Editing a minibinder against a bacterial globin

The target was a globin from Pseudomonadota: MSETQDQMLARVLQGNSDAIAFCETLFAISQTLDDIVDGDKPLTTDDVYQAFWLALIELPINPFYRHFEHFVRPLMAGALQDWRDSVTLERDGDHHGRSLAFVLRDQLTGLVVQCAYLIGGSAWMAEVSAGIRRFFHDETFSAYNQELIKGVAR

The starting minibinder was: DDELERYFERAFKASDGGAFAFFEVLERLASALSSSSNSFLAGSSREELKDIFAAAARVFVRYIQ

A model of the two together, with the target as the first chain:
Amino acid sequence: MSETQDQMLARVLQGNSDAIAFCETLFAISQTLDDIVDGDKPLTTDDVYQAFWLALIELPINPFYRHFEHFVRPLMAGALQDWRDSVTLERDGDHHGRSLAFVLRDQLTGLVVQCAYLIGGSAWMAEVSAGIRRFFHDETFSAYNQELIKGVAR
Amino acid sequence: DDELERYFERAFKASDGGAFAFFEVLERLASALSSSSNSFLAGSSREELKDIFAAAARVFVRYIQ
């Protein structure tokens, strides 16, 4: 009905193909991590091989990453720890822990927002930030929480 | 081949943790790639890297199953 992910990334990253590729590489790695943790899909050797290749070869040679490495690496570390915390809080948490996990599990969206900052400055980031987060985090907490309470994890 | 898989089996068993063992193996691979001396990964061709990463992936998948 509306903008696709490809269209949204092209818009918020102002057509910067290296930044788009950087974000897509991170999303692909993140998807493999989610698949590993969720355990609800078959994980093939090729899936894991590709995640290693993306993290060790494709990401370090990406020109946007190389130019902004000093800025984005700490943010990547933070997003990764937020995701790890979300797994812990989801499994061991009460209702409040699940609400924290719900927010923390998608912190790569914050990294997309920061890429928009690096490309277009603070005014551009402020213009697009909430829309980016709404685009990626479209599941409601109520739906998320009900599936966990019933023992059906996604 | 057998030596590669034994290397990753030891690395994976030293790790404490299912999905998070992925990062332990990733860290060891990254360290080996950056070393300029005595690393079997230093100076590796693209095809050799593909074989090394495939071996790591096979061991990892066996471990998490």
């Amino acid at each position: 009905m509306s903008e696709t992910q490809d269209q949204m990334l092209a818009r918020v990253l102002q057509g910067n193909s290296d930044a788009i590729a950087f974000c897509e590489t991170l999303f692909a790695i993140s998807q493999t991590l989610d698949d590993i943790v969720d355990g609800d899909k078959p994980l093939t050797t090729d899936d894991v091989y590709q995640a290693f290749w993306l993290a060790l070869i494709e990401l370090p040679i990406n020109p946007f990453y190389r130019h902004f490495e000093h800025f984005v690496r700490p943010l990547m570390a933070g997003a990764l720890q937020d995701w790890r915390d979300s797994v812990t809080l989801e499994r061991d948490g009460d209702h409040h822990g699940r609400s924290l996990a719900f927010v923390l599990r998608d912190q790569l969206t914050g990294l997309v927002v920061q890429c928009a900052y690096l490309i277009g400055g603070s005014a551009w980031m402020a213009e697009v930030s909430a829309g980016i987060r709404r685009f990626f985090h479209d599941e409601t907490f109520s739906a998320y929480n009900q599936e966990l309470i019933k023992g059906v994890a996604r | 081949d057998d030596e590669l898989e034994r290397y990753f089996e030891r690395a994976f068993k030293a790790s404490d943790g299912g999905a998070f063992a992925f990062f332990e193996v990733l860290e060891r691979l990254a360290s080996a790639l950056s070393s300029s001396s005595n690393s079997f990964l230093a100076g590796s061709s693209r095809e050799e890297l593909k074989d090394i990463f495939a071996a790591a992936a096979r061991v990892f998948v066996r471990y998490i199953q």

All structures and effects on binding described here were computed, and none was tested by experiment.

The first design, F53H+A55S, ranked far worse than the starting baseline. In binder helix 3, F53 had nestled among target Y49, F52, W53, L56 and I57, while A55 had no steady contact. The variant could not be placed reliably, perhaps because the more polar histidine suited that hydrophobic patch poorly.

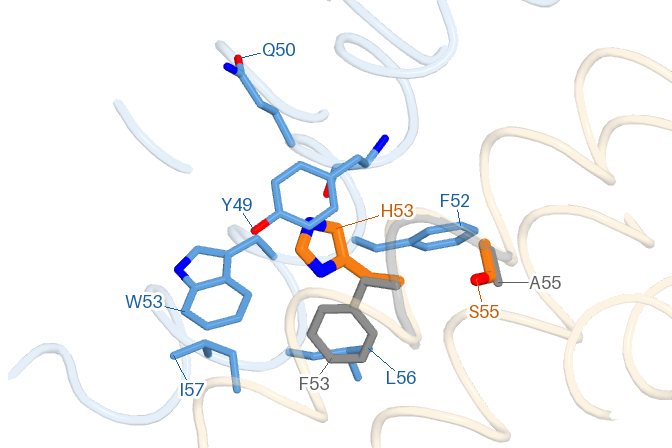
F53H+A55S is overlaid on the earlier pose near target Y49, F52 and W53, with old side chains gray, new ones orange and target residues blue. These views use one predicted model apiece and draw its polar contacts as dashes; only those that persist from model to model count as bonds in the text.

L26Y+R58H was predicted to impair binding severely, leaving the binder's position uncertain. In binder helix 2, L26 had rested against target F52, A55 and L56, where tyrosine's ring and hydroxyl may have been hard to accommodate. Binder R58 had touched target T45, so either edit could have contributed.

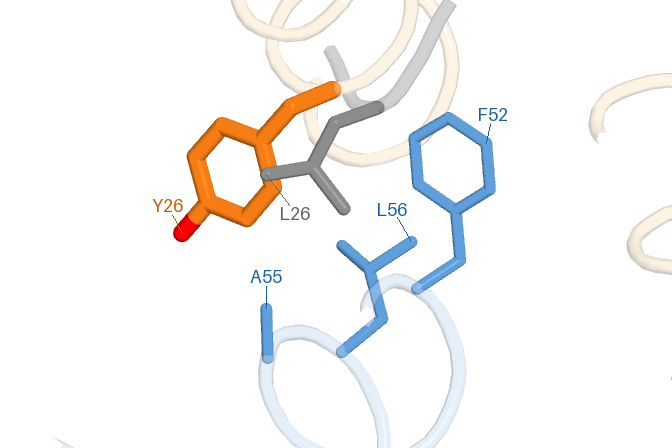
L26Y is shown with target F52, A55 and L56.

With A57V+F60M, predicted affinity decreased sharply and no reliable complex emerged. Binder A57 had sat against target T45, V48 and Y49, and binder F60 against target I36 and V48. Branched valine may have crowded the first site, while methionine gave up a flat packing surface at the second.

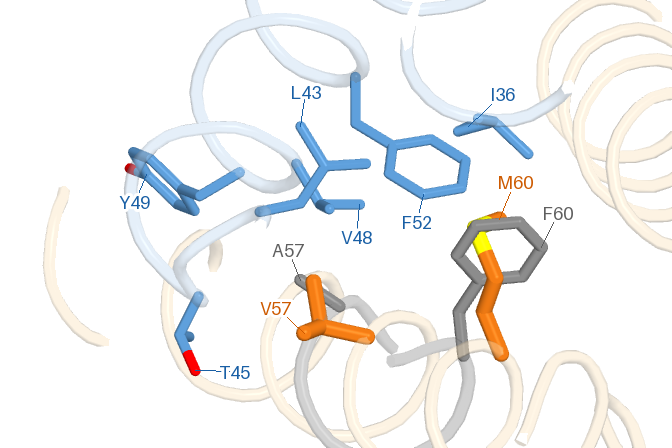
A57V+F60M is shown with target I36, T45, V48 and Y49.

F22M+L26E was computed to be highly unfavorable, with no dependable binding mode. The ring of binder F22 had lain among target L33, I36, V48, A51 and F52. Besides removing it, the design put a charge in place of binder L26, where burial against nonpolar residues would probably be costly.

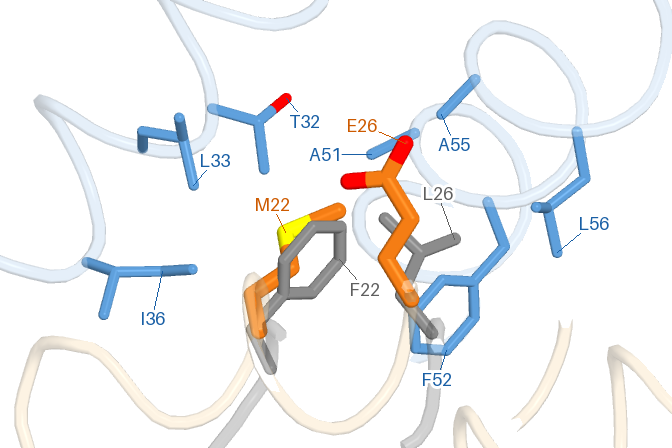
F22M+L26E is shown with target L33, I36, F52 and L56.

V25G+L29I ranked far better and became the baseline. Binder V25 had leaned on target F52, which glycine only grazed, while binder I29 kept leucine's contacts with target F52 and L56. Binder A19 gained target W83, and binder F22, L33 and R46 lost target V48, L56 and W53, respectively. Removing valine's bulk may have let the helix settle differently, but the contacts alone did not explain the gain.

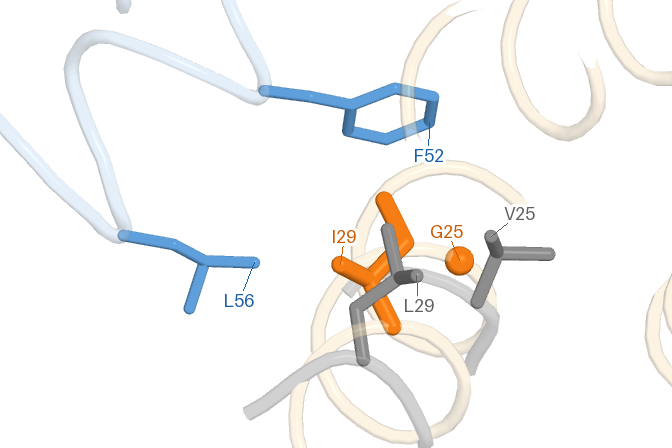
V25G+L29I is shown with target F52 and L56.

Adding A56W+V61M greatly decreased predicted affinity. Binder A56 had met target F52, and binder V61 had met target V48. The new arrangement was uncertain, but both replacements were larger, and tryptophan in particular may have held helix 3 away from the target.

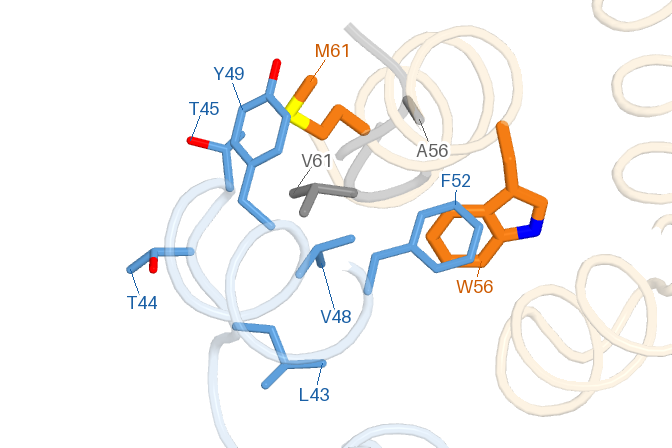
A56W+V61M is shown with target T45, V48 and F52.

F22Y+A54I ranked far worse and gave no trustworthy pose. Binder F22 had been surrounded by target I29, L33, I36, A51 and F52, whose side chains offered no hydrogen-bond partner for an added hydroxyl. Enlarging binder A54 beside target Y49 could also have interfered.

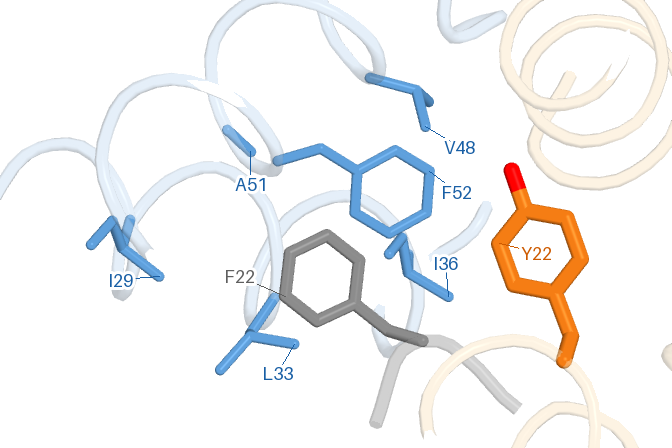
F22Y is overlaid on the earlier pose among target L33, I36, A51 and F52.

F23W+L26Y was predicted to impair binding strongly, and its contacts could not be assigned. Binder F23 had fitted against target L33, L80 and W83, and binder L26 against target F52, A55 and L56. Both sites may have been overfilled, although tyrosine again came with a second edit.

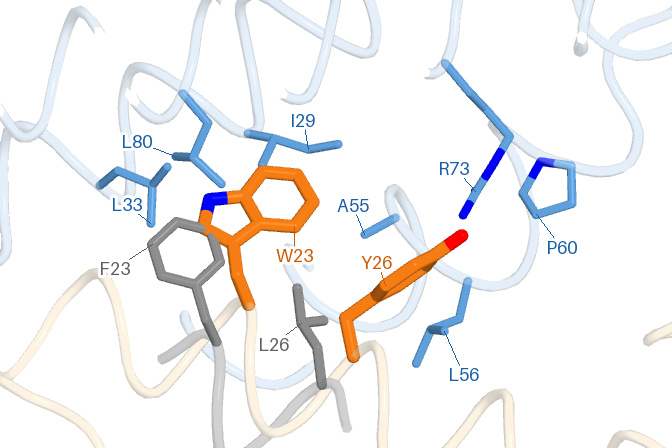
F23W+L26Y is shown with target L33, A55, L56 and L80.

F20W+I29L left predicted affinity about unchanged and was not kept. Binder F20 had contacted target W83, R84 and V87; tryptophan retained only R84, and binder A19 lost target I36. Leucine at binder position 29 met the same residues as isoleucine. This hinted that V25G had mattered more in the earlier gain, though F20W clouded the comparison.

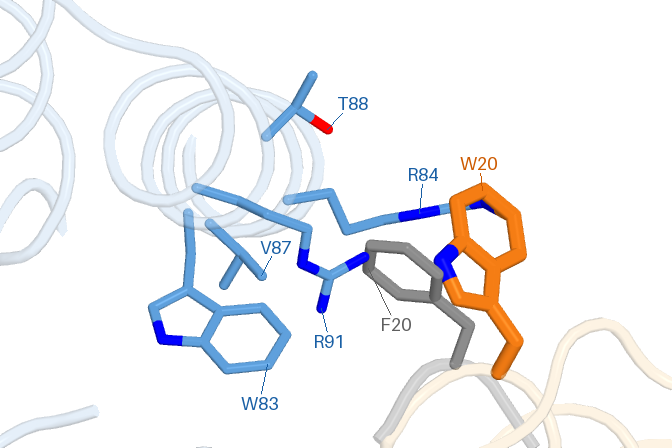
F20W is shown with target W83, R84 and V87.

F22I+K50I was computed to be very unfavorable, with no settled placement on the target. Binder K50 had only brushed target Y49 and W53, whereas binder F22 had been well embedded. The likelier cause was that short, branched isoleucine could not fill the ring's space.

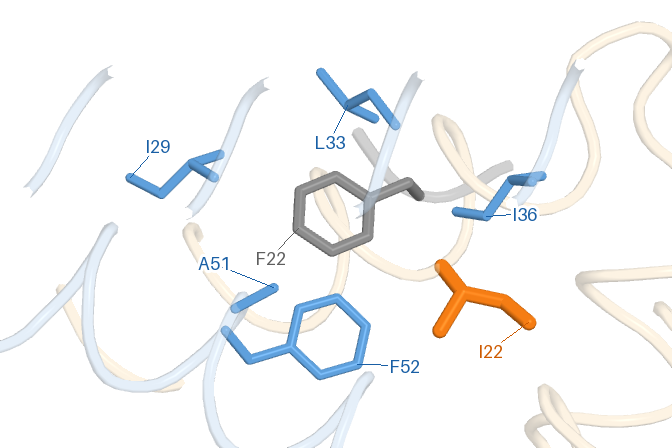
F22I is overlaid on the earlier pose among target L33, I36 and F52.

F53L+A56I ranked far worse. At binder position 53, leucine kept target Y49 and W53 but lost F52, L56 and I57, suggesting that hydrophobicity without phenylalanine's reach was insufficient. Binder I56 still touched target F52, while binder F20 lost target V87 and binder A54 lost target Y49. The added bulk at position 56 may also have shifted the fit.

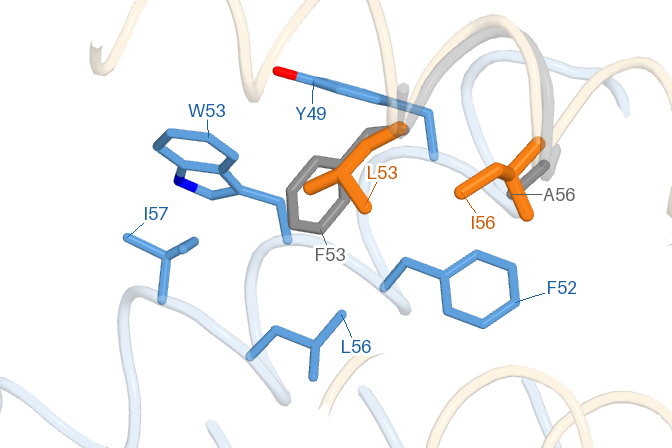
F53L+A56I is shown with target Y49, F52, W53, L56 and I57.

With F20D+K50E, predicted affinity increased, and both edits joined the baseline. Binder D20 traded phenylalanine's packing for a salt bridge to the positively charged target R84. Binder E50 only skimmed target Y49, and binder A19 and F23 lost target I36 and W83, respectively. The charge pair plausibly outweighed the lost packing, but neither edit was tested alone.

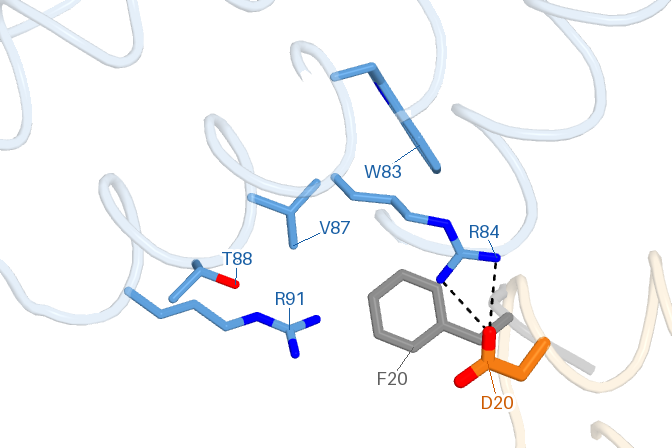
F20D is shown with target W83, R84 and V87.

K13A+A54D ranked about the same, so the baseline stood. Binder position 13, in helix 1, had no steady target contact before or after. Binder D54 touched target Y49 as alanine had, and binder R58 picked up target T45. Position 54 may have been exposed enough to tolerate a charge.

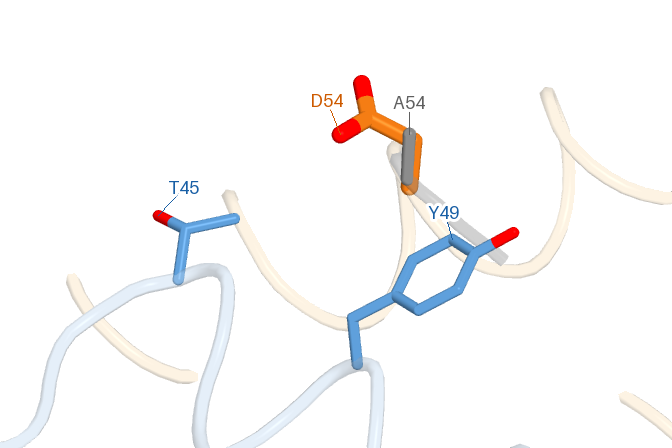
A54D is shown with target T45 and Y49.

G25F+F60Q sharply decreased predicted affinity and left the complex ill defined. Phenylalanine put bulk where binder G25 had just reached target F52, while polar glutamine replaced the binder ring that had covered target I36 and V48. Crowding and lost hydrophobic packing were both plausible causes.

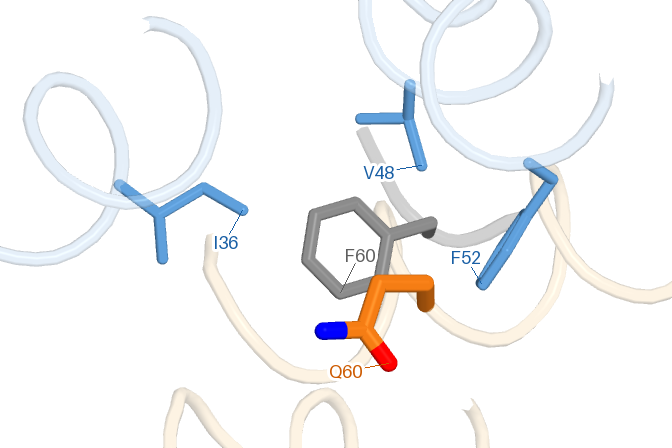
F60Q is shown with target I36, V48 and F52.

F22L+F23A was predicted to impair binding greatly, and no convincing pose was found. Both binder rings had contacted target L33, with F22 also reaching target I36, A51 and F52, and F23 reaching target L80. Shrinking them together probably left this surface underfilled.

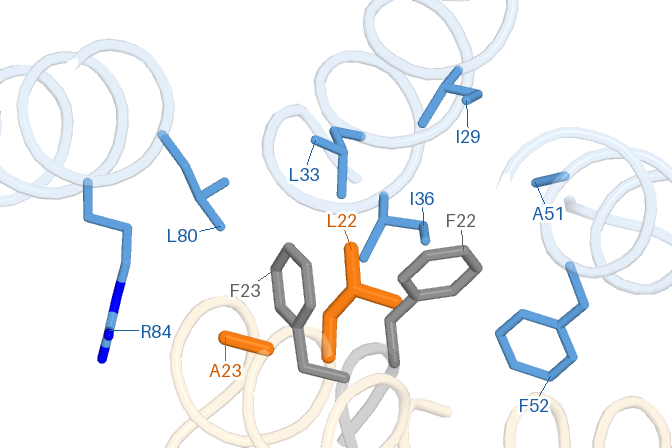
F22L+F23A is shown with target L33, I36, F52 and L80.

F23E+E50L ranked far worse, with the binder's orientation in doubt. Binder E50 had made little contact, so the likelier problem was a charge replacing binder F23 against target L33 and L80. An acid seemed to suit the arginine-facing position 20 much better than this leucine-lined site.

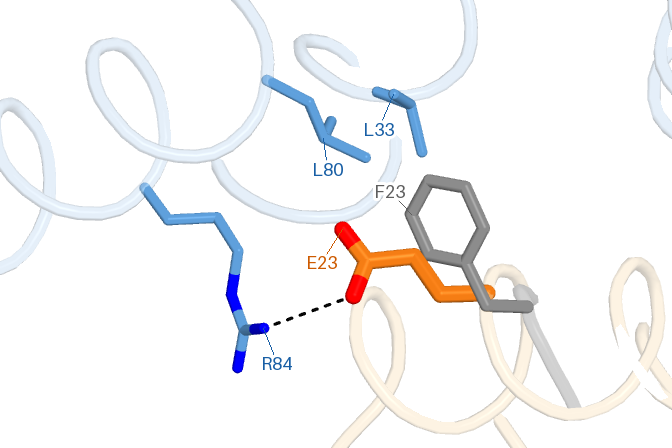
F23E is shown with target L33, L80 and R84.

L26V+I29W was computed to be strongly unfavorable and yielded no reliable interface. Binder L26 and I29 had shared target F52 and L56. Valine may have fallen short of that surface, and tryptophan may have been too large for it.

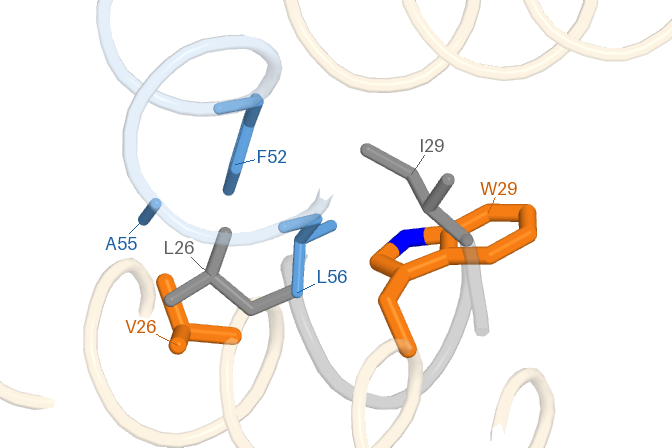
L26V+I29W is shown with target F52, A55 and L56.

For A19F+F22M, predicted affinity decreased steeply and the pose was uncertain. Binder A19 had lain against target W83, possibly with little room for a ring. Flexible methionine may also have been a poor substitute for binder F22 against target L33, I36, A51 and F52.

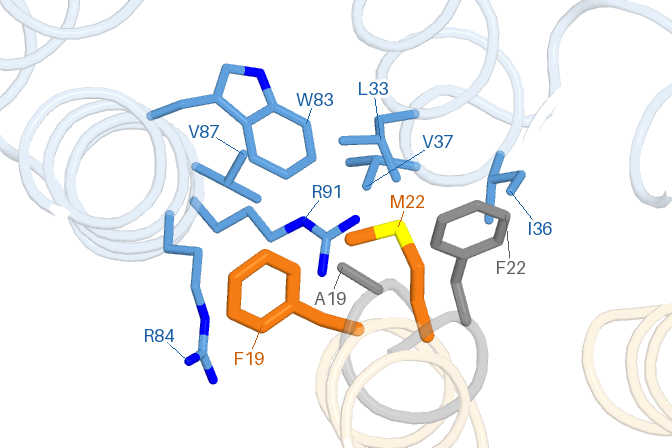
A19F+F22M is shown with target L33, I36 and W83.

The best design overall carried F20D+V25G+L29I+K50E, ranked far better than the start and had a confidently predicted interface. Its sequence was: DDELERYFERAFKASDGGADAFFEGLERIASALSSSSNSFLAGSSREELEDIFAAAARVFVRYIQ

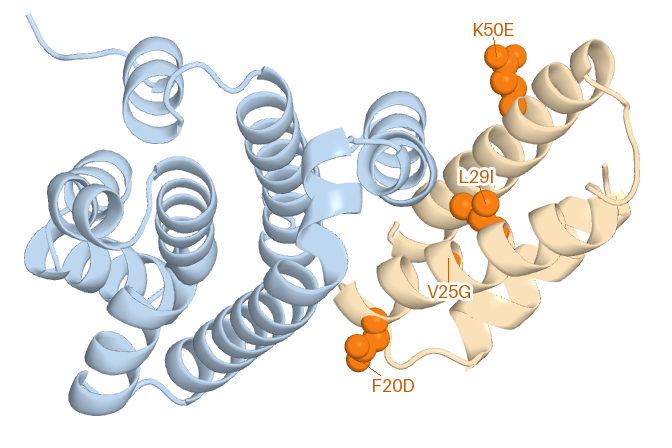
The final complex is shown with the target pale blue, the binder pale orange and side chains that differ from the start as orange spheres.

Against this globin, the predictions favored a closely fitted hydrophobic face on binder helices 2 and 3. Phenylalanines carried much of it: binder F22 and F23 around target L33, binder F53 across target Y49, F52, W53, L56 and I57, and binder F60 over target I36 and V48. Leucine at binder position 26 and isoleucine or leucine at 29 suited target F52 and L56, while binder V61 covered target T45 and V48. The best-ranked design also had small residues at binder positions 19, 25, 56 and 57, an aspartate at 20 facing target R84, and a peripheral glutamate at 50.

Because every edit came in a pair, these preferences remained inferences. Taken together, the predictions argued against enlarging the small residues, resizing the core phenylalanines or binder L26, and bringing polar or charged groups into the hydrophobic center.